Nanobody design against an archaeal ribosomal protein eL8/eL30/eS12/Gadd45 domain-containing protein

Target sequence: MAKKKDVGEELKVLRQKVQDGKAIVGKERVLKQLKSGTLSKVFLSSNCPEKVKEDIQYYAQLAKIPVIELEQNNVELGLFCKKNYFISVVGSIGE

Starting nanobody, numbered sequentially rather than by an antibody scheme: QVQLQESGGGLVQAGGSLRLSCAVSGSISGSAIFDWYRQAPGKQRELVASLIFGSITDYADSVKGRFTITRDNAKNTVYLQMNSLKPEDTAVYYCHASGLTAGAPPELLEYWGQGTQVTVSS

Every structure and binding outcome described here was computed, not measured.

The first step made the mutation P106V in the nanobody's CDR3, where the proline lay against the target loop of N84, Y85 and F86. The change was predicted to destabilize the complex. The variant could not be placed reliably on the target, so its contacts were unknown. Proline restricts the backbone, and valine may have held CDR3 less well in shape.

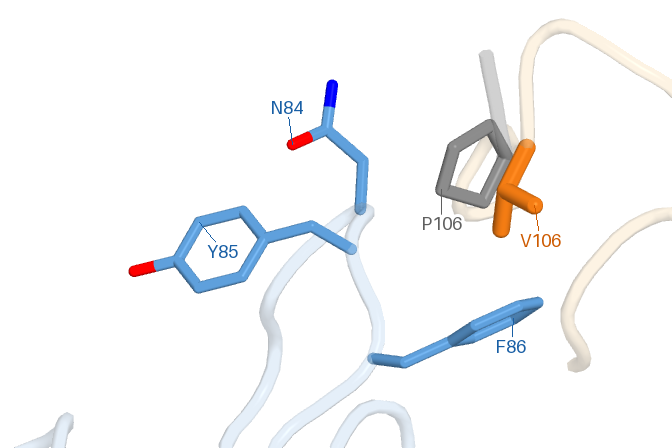
P106V beside target N84, Y85 and F86, with the old side chain gray, the new one orange and target residues blue, as in all close-ups. In every panel, a dashed line is a polar contact in that particular model; the description keeps to bonds found in a majority of the models.

The second step combined P106V with I56M in CDR2, where the isoleucine touched target L11 and K12. Modelled binding moved downward relative to the parent sequence, still the starting design. The binding geometry was again uncertain. Since P106V had been unfavorable alone, the result said little about the more flexible methionine.

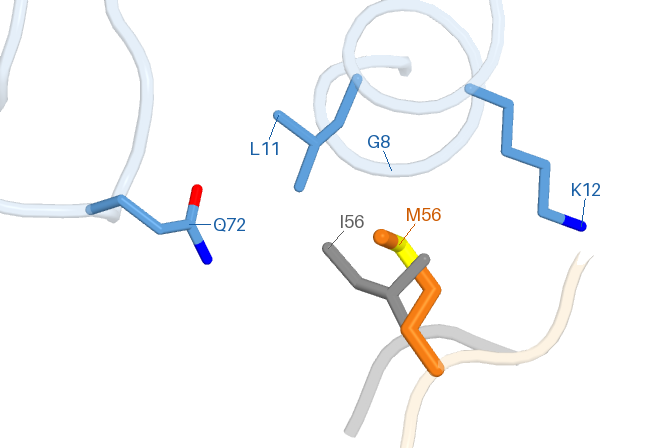
I56M with target G8, L11, K12 and Q72.

The third step paired P106L, at the same loop contact, with I52E in CDR2, where the isoleucine rested on target R15 and F80. This variant was predicted to bind much worse, and no dependable arrangement emerged. Glutamate might in principle pair with R15, but putting a charge against the F80 ring was plausibly costly. The loss of the proline could also have contributed.

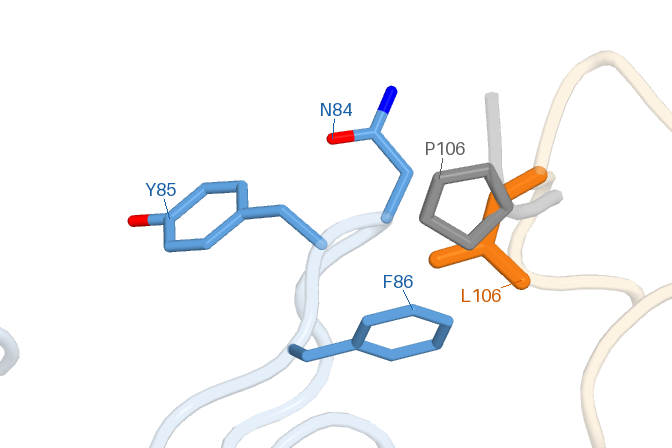
P106L near target N84, Y85 and F86, with the variant laid onto the earlier design's pose.

The fourth step introduced S31R in CDR1 and S98D at the base of CDR3. The nanobody's S31 had hydrogen-bonded to target E76, while S98 only grazed L79. Against the parent sequence, the prediction came out worse. The model settled on no clear pose, leaving no evidence that arginine reached E76. Its bulk, or an aspartate beside the hydrophobic L79, may have been responsible.

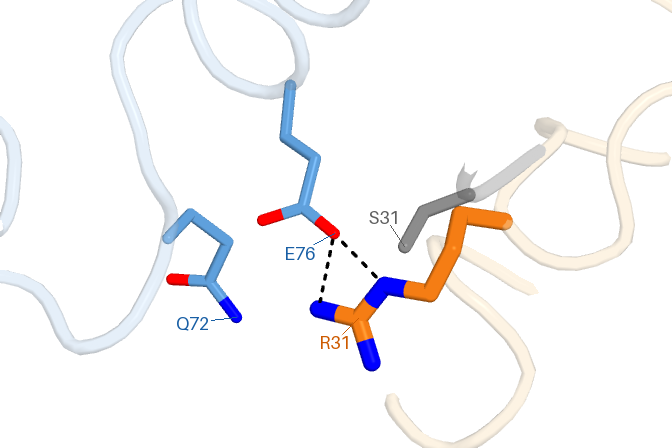
S31R with target Q72 and E76.

The fifth step made P106T and L108N in CDR3, replacing the proline on the target's N84–F86 loop and a leucine that leaned on K82 and N84. The edited binder was expected to bind about as strongly as before. Neither polar replacement kept a stable contact, and the pose shifted. The nanobody's I33 moved from target L79 to F80, F53 reached L11, and L109 met N84, while L100 lost G78 and N84. The new contacts may have offset the lost ones. The parent sequence was retained.

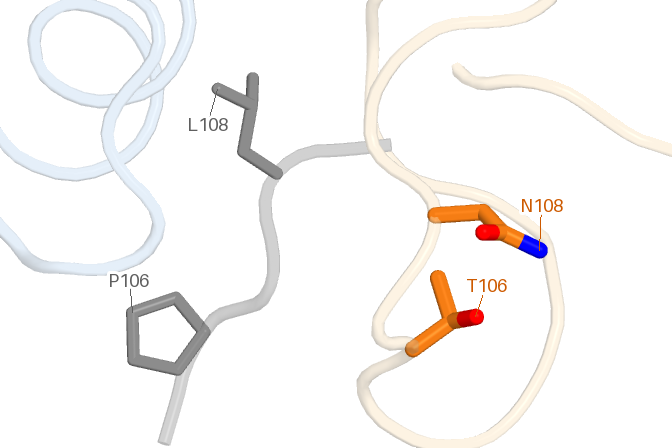
P106T and L108N, with the old binder laid onto the new pose and no target residue close enough to draw.

The sixth step made A102S and G103S in CDR3, both at residues that only brushed target F86. The likely result was a gain in predicted affinity, and this variant became the parent sequence. Both serines stayed at the fringe of F86, with S102 also lightly touching V75. Such faint contacts did not explain the gain, although small polar residues may have suited the edge of the interface.

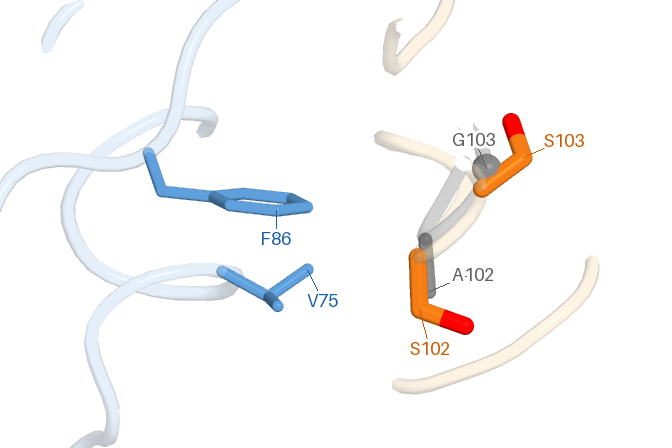
A102S and G103S with target V75 and F86.

The seventh step combined F53Y in CDR2 with S98V. The phenylalanine sat against target Q72, E76 and F80, and the serine was at the margin of L79. The pair was predicted to destabilize the complex severely, and the variant had no trustworthy pose. There may have been no room or partner for the tyrosine hydroxyl, or the branched valine may have disturbed the base of CDR3.

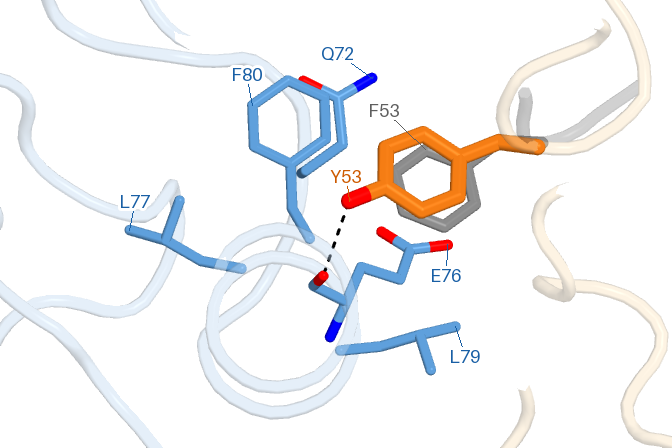
F53Y with target Q72, E76, L77, L79 and F80.

The eighth step made D35Y and S102M. The nanobody's D35, in CDR1, formed a salt bridge with target R15, whereas S102 skimmed V75 and F86. Modelled binding fell far below that of the parent sequence. The variant's placement was unresolved. Trading a charge pair for a bulky neutral ring was a plausible cause, though the methionine's share could not be separated.

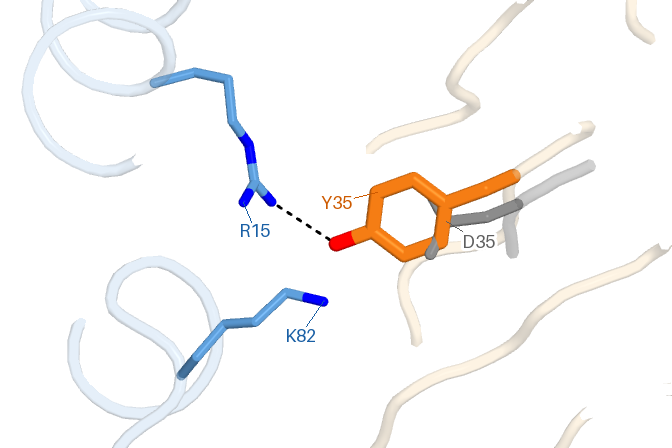
D35Y with target R15 and K82.

The ninth step changed that salt-bridging aspartate alone, with D35S. The variant was predicted to bind worse. Serine made no lasting contact with the target, and the nanobody's S50 also lost its hydrogen bond to R15. Its I56 picked up target L11, evidently without making up the difference. Because even a small replacement was unfavorable, the negative charge facing R15 appeared to be what mattered.

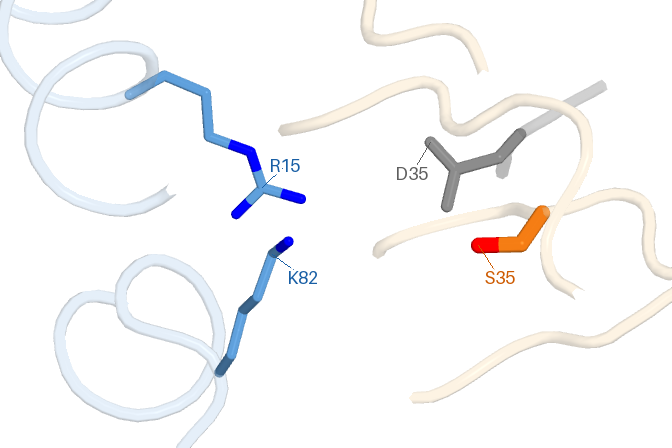
D35S with target R15 and K82.

The tenth step made S31G and I33Y in CDR1, removing the serine that hydrogen-bonded to target E76 and the isoleucine that lay on L79. The computed comparison with the parent sequence was roughly even. G31 only grazed L79, but Y33 pressed against R15 and F80 and hydrogen-bonded to the F80 backbone. The nanobody's A32 also gained F80, and F53 gained L11. Meanwhile L100 lost V75 and G78, and P106 lost N84. Gains around CDR1 seemed to be paid for in CDR3, and neither mutation was kept.

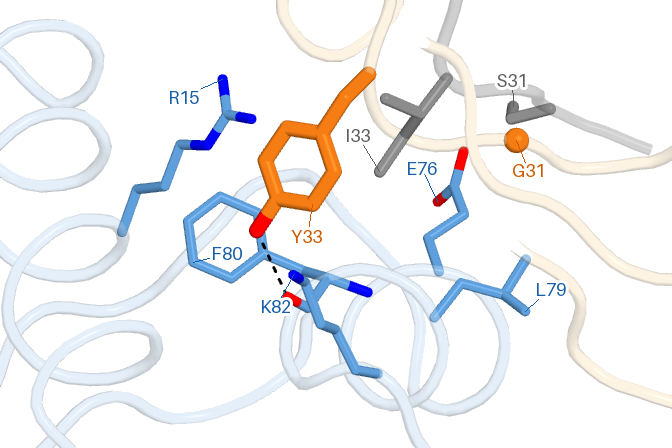
I33Y and S31G with target R15, E76, L79, F80 and K82.

The eleventh step made G99E in CDR3, where the glycine had only a glancing contact with target L79. With this mutation the binder was expected to bind more strongly, and it became the parent sequence. The glutamate likewise just skirted L79 and formed no salt bridge with the target, while the nanobody's I56 gained contact with L11. Replacing a flexible glycine may have steadied the loop, but the contacts gave no clear explanation.

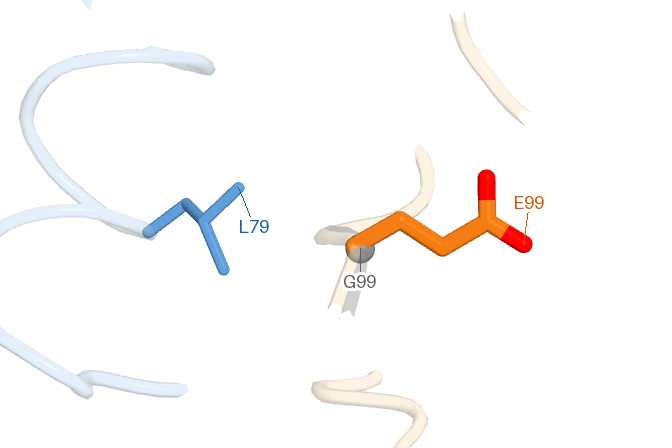
G99E with target L79.

The twelfth step revisited that position beside target L79 with E99P. The modelled result was probably a loss in affinity. Proline touched L79 just as lightly, but elsewhere the nanobody's I33 lost L79, I52 lost R15 and L100 lost G78. This suggested that stiffness alone was not enough, and that proline imposed a backbone shape that loosened neighboring contacts. E99 stayed.

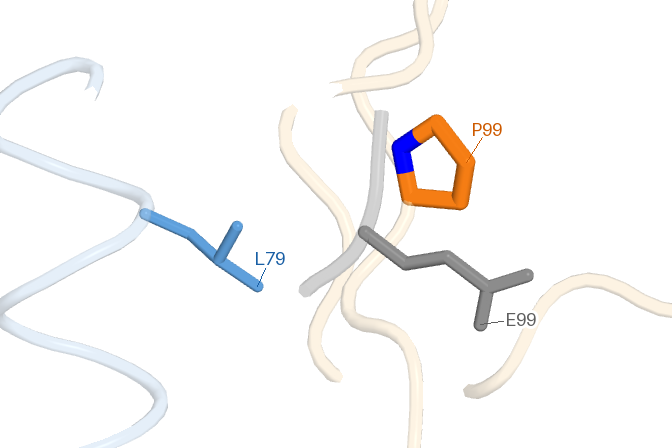
E99P with target L79.

The thirteenth step paired I52F in CDR2 with E107R in CDR3. The isoleucine lay against target R15 and F80, and the glutamate had no persistent target contact. The mutations were predicted to stabilize the complex, and both entered the parent sequence. F52 kept the same partners, and R107 remained off the interface. The nanobody's F53 gained L11, while I56 lost it and S31 lost its hydrogen bond to E76. An aromatic ring can stack with both arginine and phenylalanine, which made F52 a plausible contributor, but the charge reversal at 107 was not tested separately.

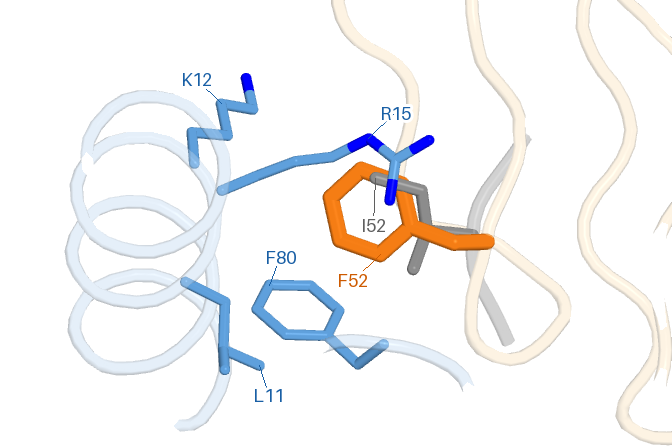
I52F with target L11, K12, R15 and F80.

The fourteenth step made F53L and I56L in CDR2. The phenylalanine contacted target L11, Q72, E76 and F80, and the isoleucine contacted K12. Modelled binding dropped steeply relative to the parent sequence. L53 nevertheless reached the same residues, L56 moved from K12 to G8 and L11, and the nanobody's S50 regained its hydrogen bond to R15. The contacts did not account for so large a drop. Leucine may have filled the space less completely than the flat ring, or the shift away from K12 may have mattered.

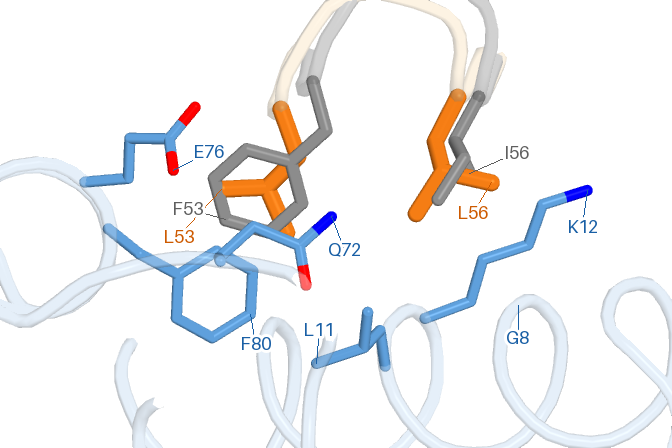
F53L and I56L with target G8, L11, K12, Q72, E76 and F80.

The fifteenth step combined A32L in CDR1 with L100V in CDR3. The alanine was at the edge of target L79, while the leucine nestled among V75, G78, L79, N84 and F86. This variant was predicted to bind far worse, and it could not be positioned with confidence. The shorter valine may have left that hollow underfilled, and a leucine at 32 may have crowded L79.

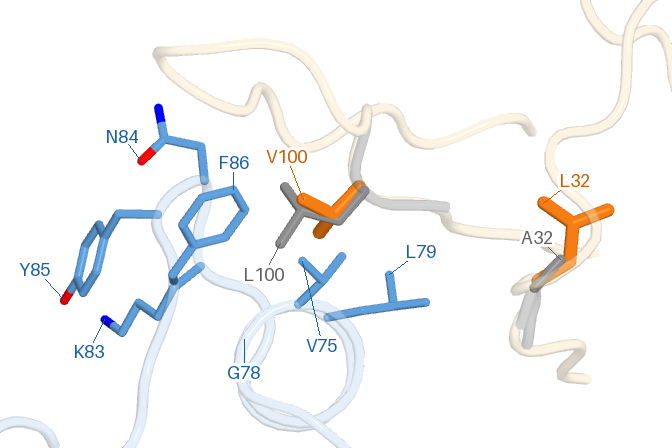
L100V and A32L with target V75, G78, L79, K83, N84, Y85 and F86.

The sixteenth step made L108I in CDR3, where the leucine rested on target K82 and N84. The prediction was worse than for the parent sequence. The isoleucine touched L79, K82 and K83 and made a backbone hydrogen bond to N84, and the nanobody's I56 regained L11. These added contacts did not explain the decline. Branching closer to the backbone may have strained the loop.

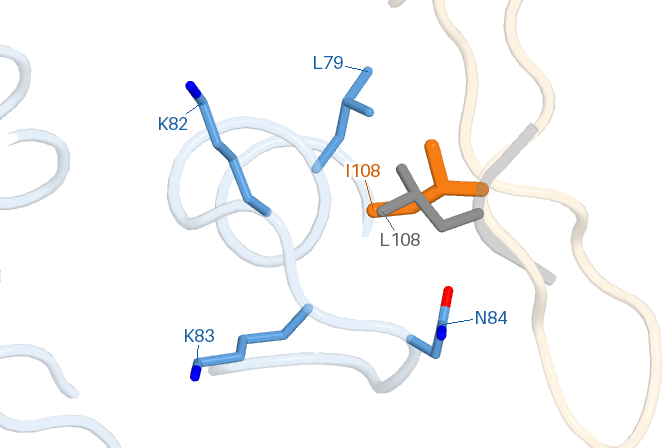
L108I with target L79, K82, K83 and N84.

The best design was the one from the thirteenth step, carrying I52F, G99E, A102S, G103S and E107R. It was predicted to bind far better than the starting nanobody, with a confidently modelled interface.

Final sequence: QVQLQESGGGLVQAGGSLRLSCAVSGSISGSAIFDWYRQAPGKQRELVASLFFGSITDYADSVKGRFTITRDNAKNTVYLQMNSLKPEDTAVYYCHASELTSSAPPRLLEYWGQGTQVTVSS

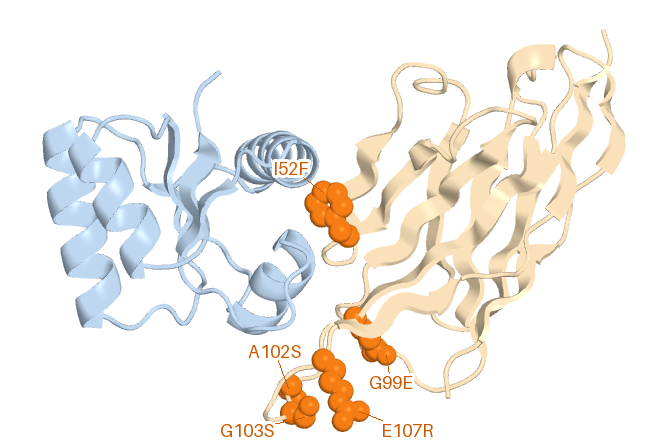
The final complex, with the target pale blue, the binder pale orange and side chains that differ from the start as orange spheres.

Overall, the predictions favored a binder that held the target's R15 with an acidic side chain at 35 and covered the helical patch from V75 to F80 with hydrophobic residues. In the best design, F52 lay on target R15 and F80, F53 spanned L11, Q72, E76 and F80, I33 covered L79, and L100 sat between that helix and the following loop. The binder's P106 and L108 lined the target's K82–F86 loop, although a shifted pose did about as well without them. Binder residues 56 to 58 held target K12, and S31 touched E76, where a hydrogen bond appeared dispensable. At the CDR3 fringe, the predictions favored glutamate at 99 and the pair of serines at 102 and 103.

The clearest changes to avoid, each unfavorable on its own in the predictions, were serine at 35, proline at 99, valine at 106 and isoleucine at 108. Glutamate at 52, tyrosine or leucine at 53, valine at 100 and replacements of S98 were also suspect, though seen only in pairs. Additional contacts did not reliably mean stronger predicted binding.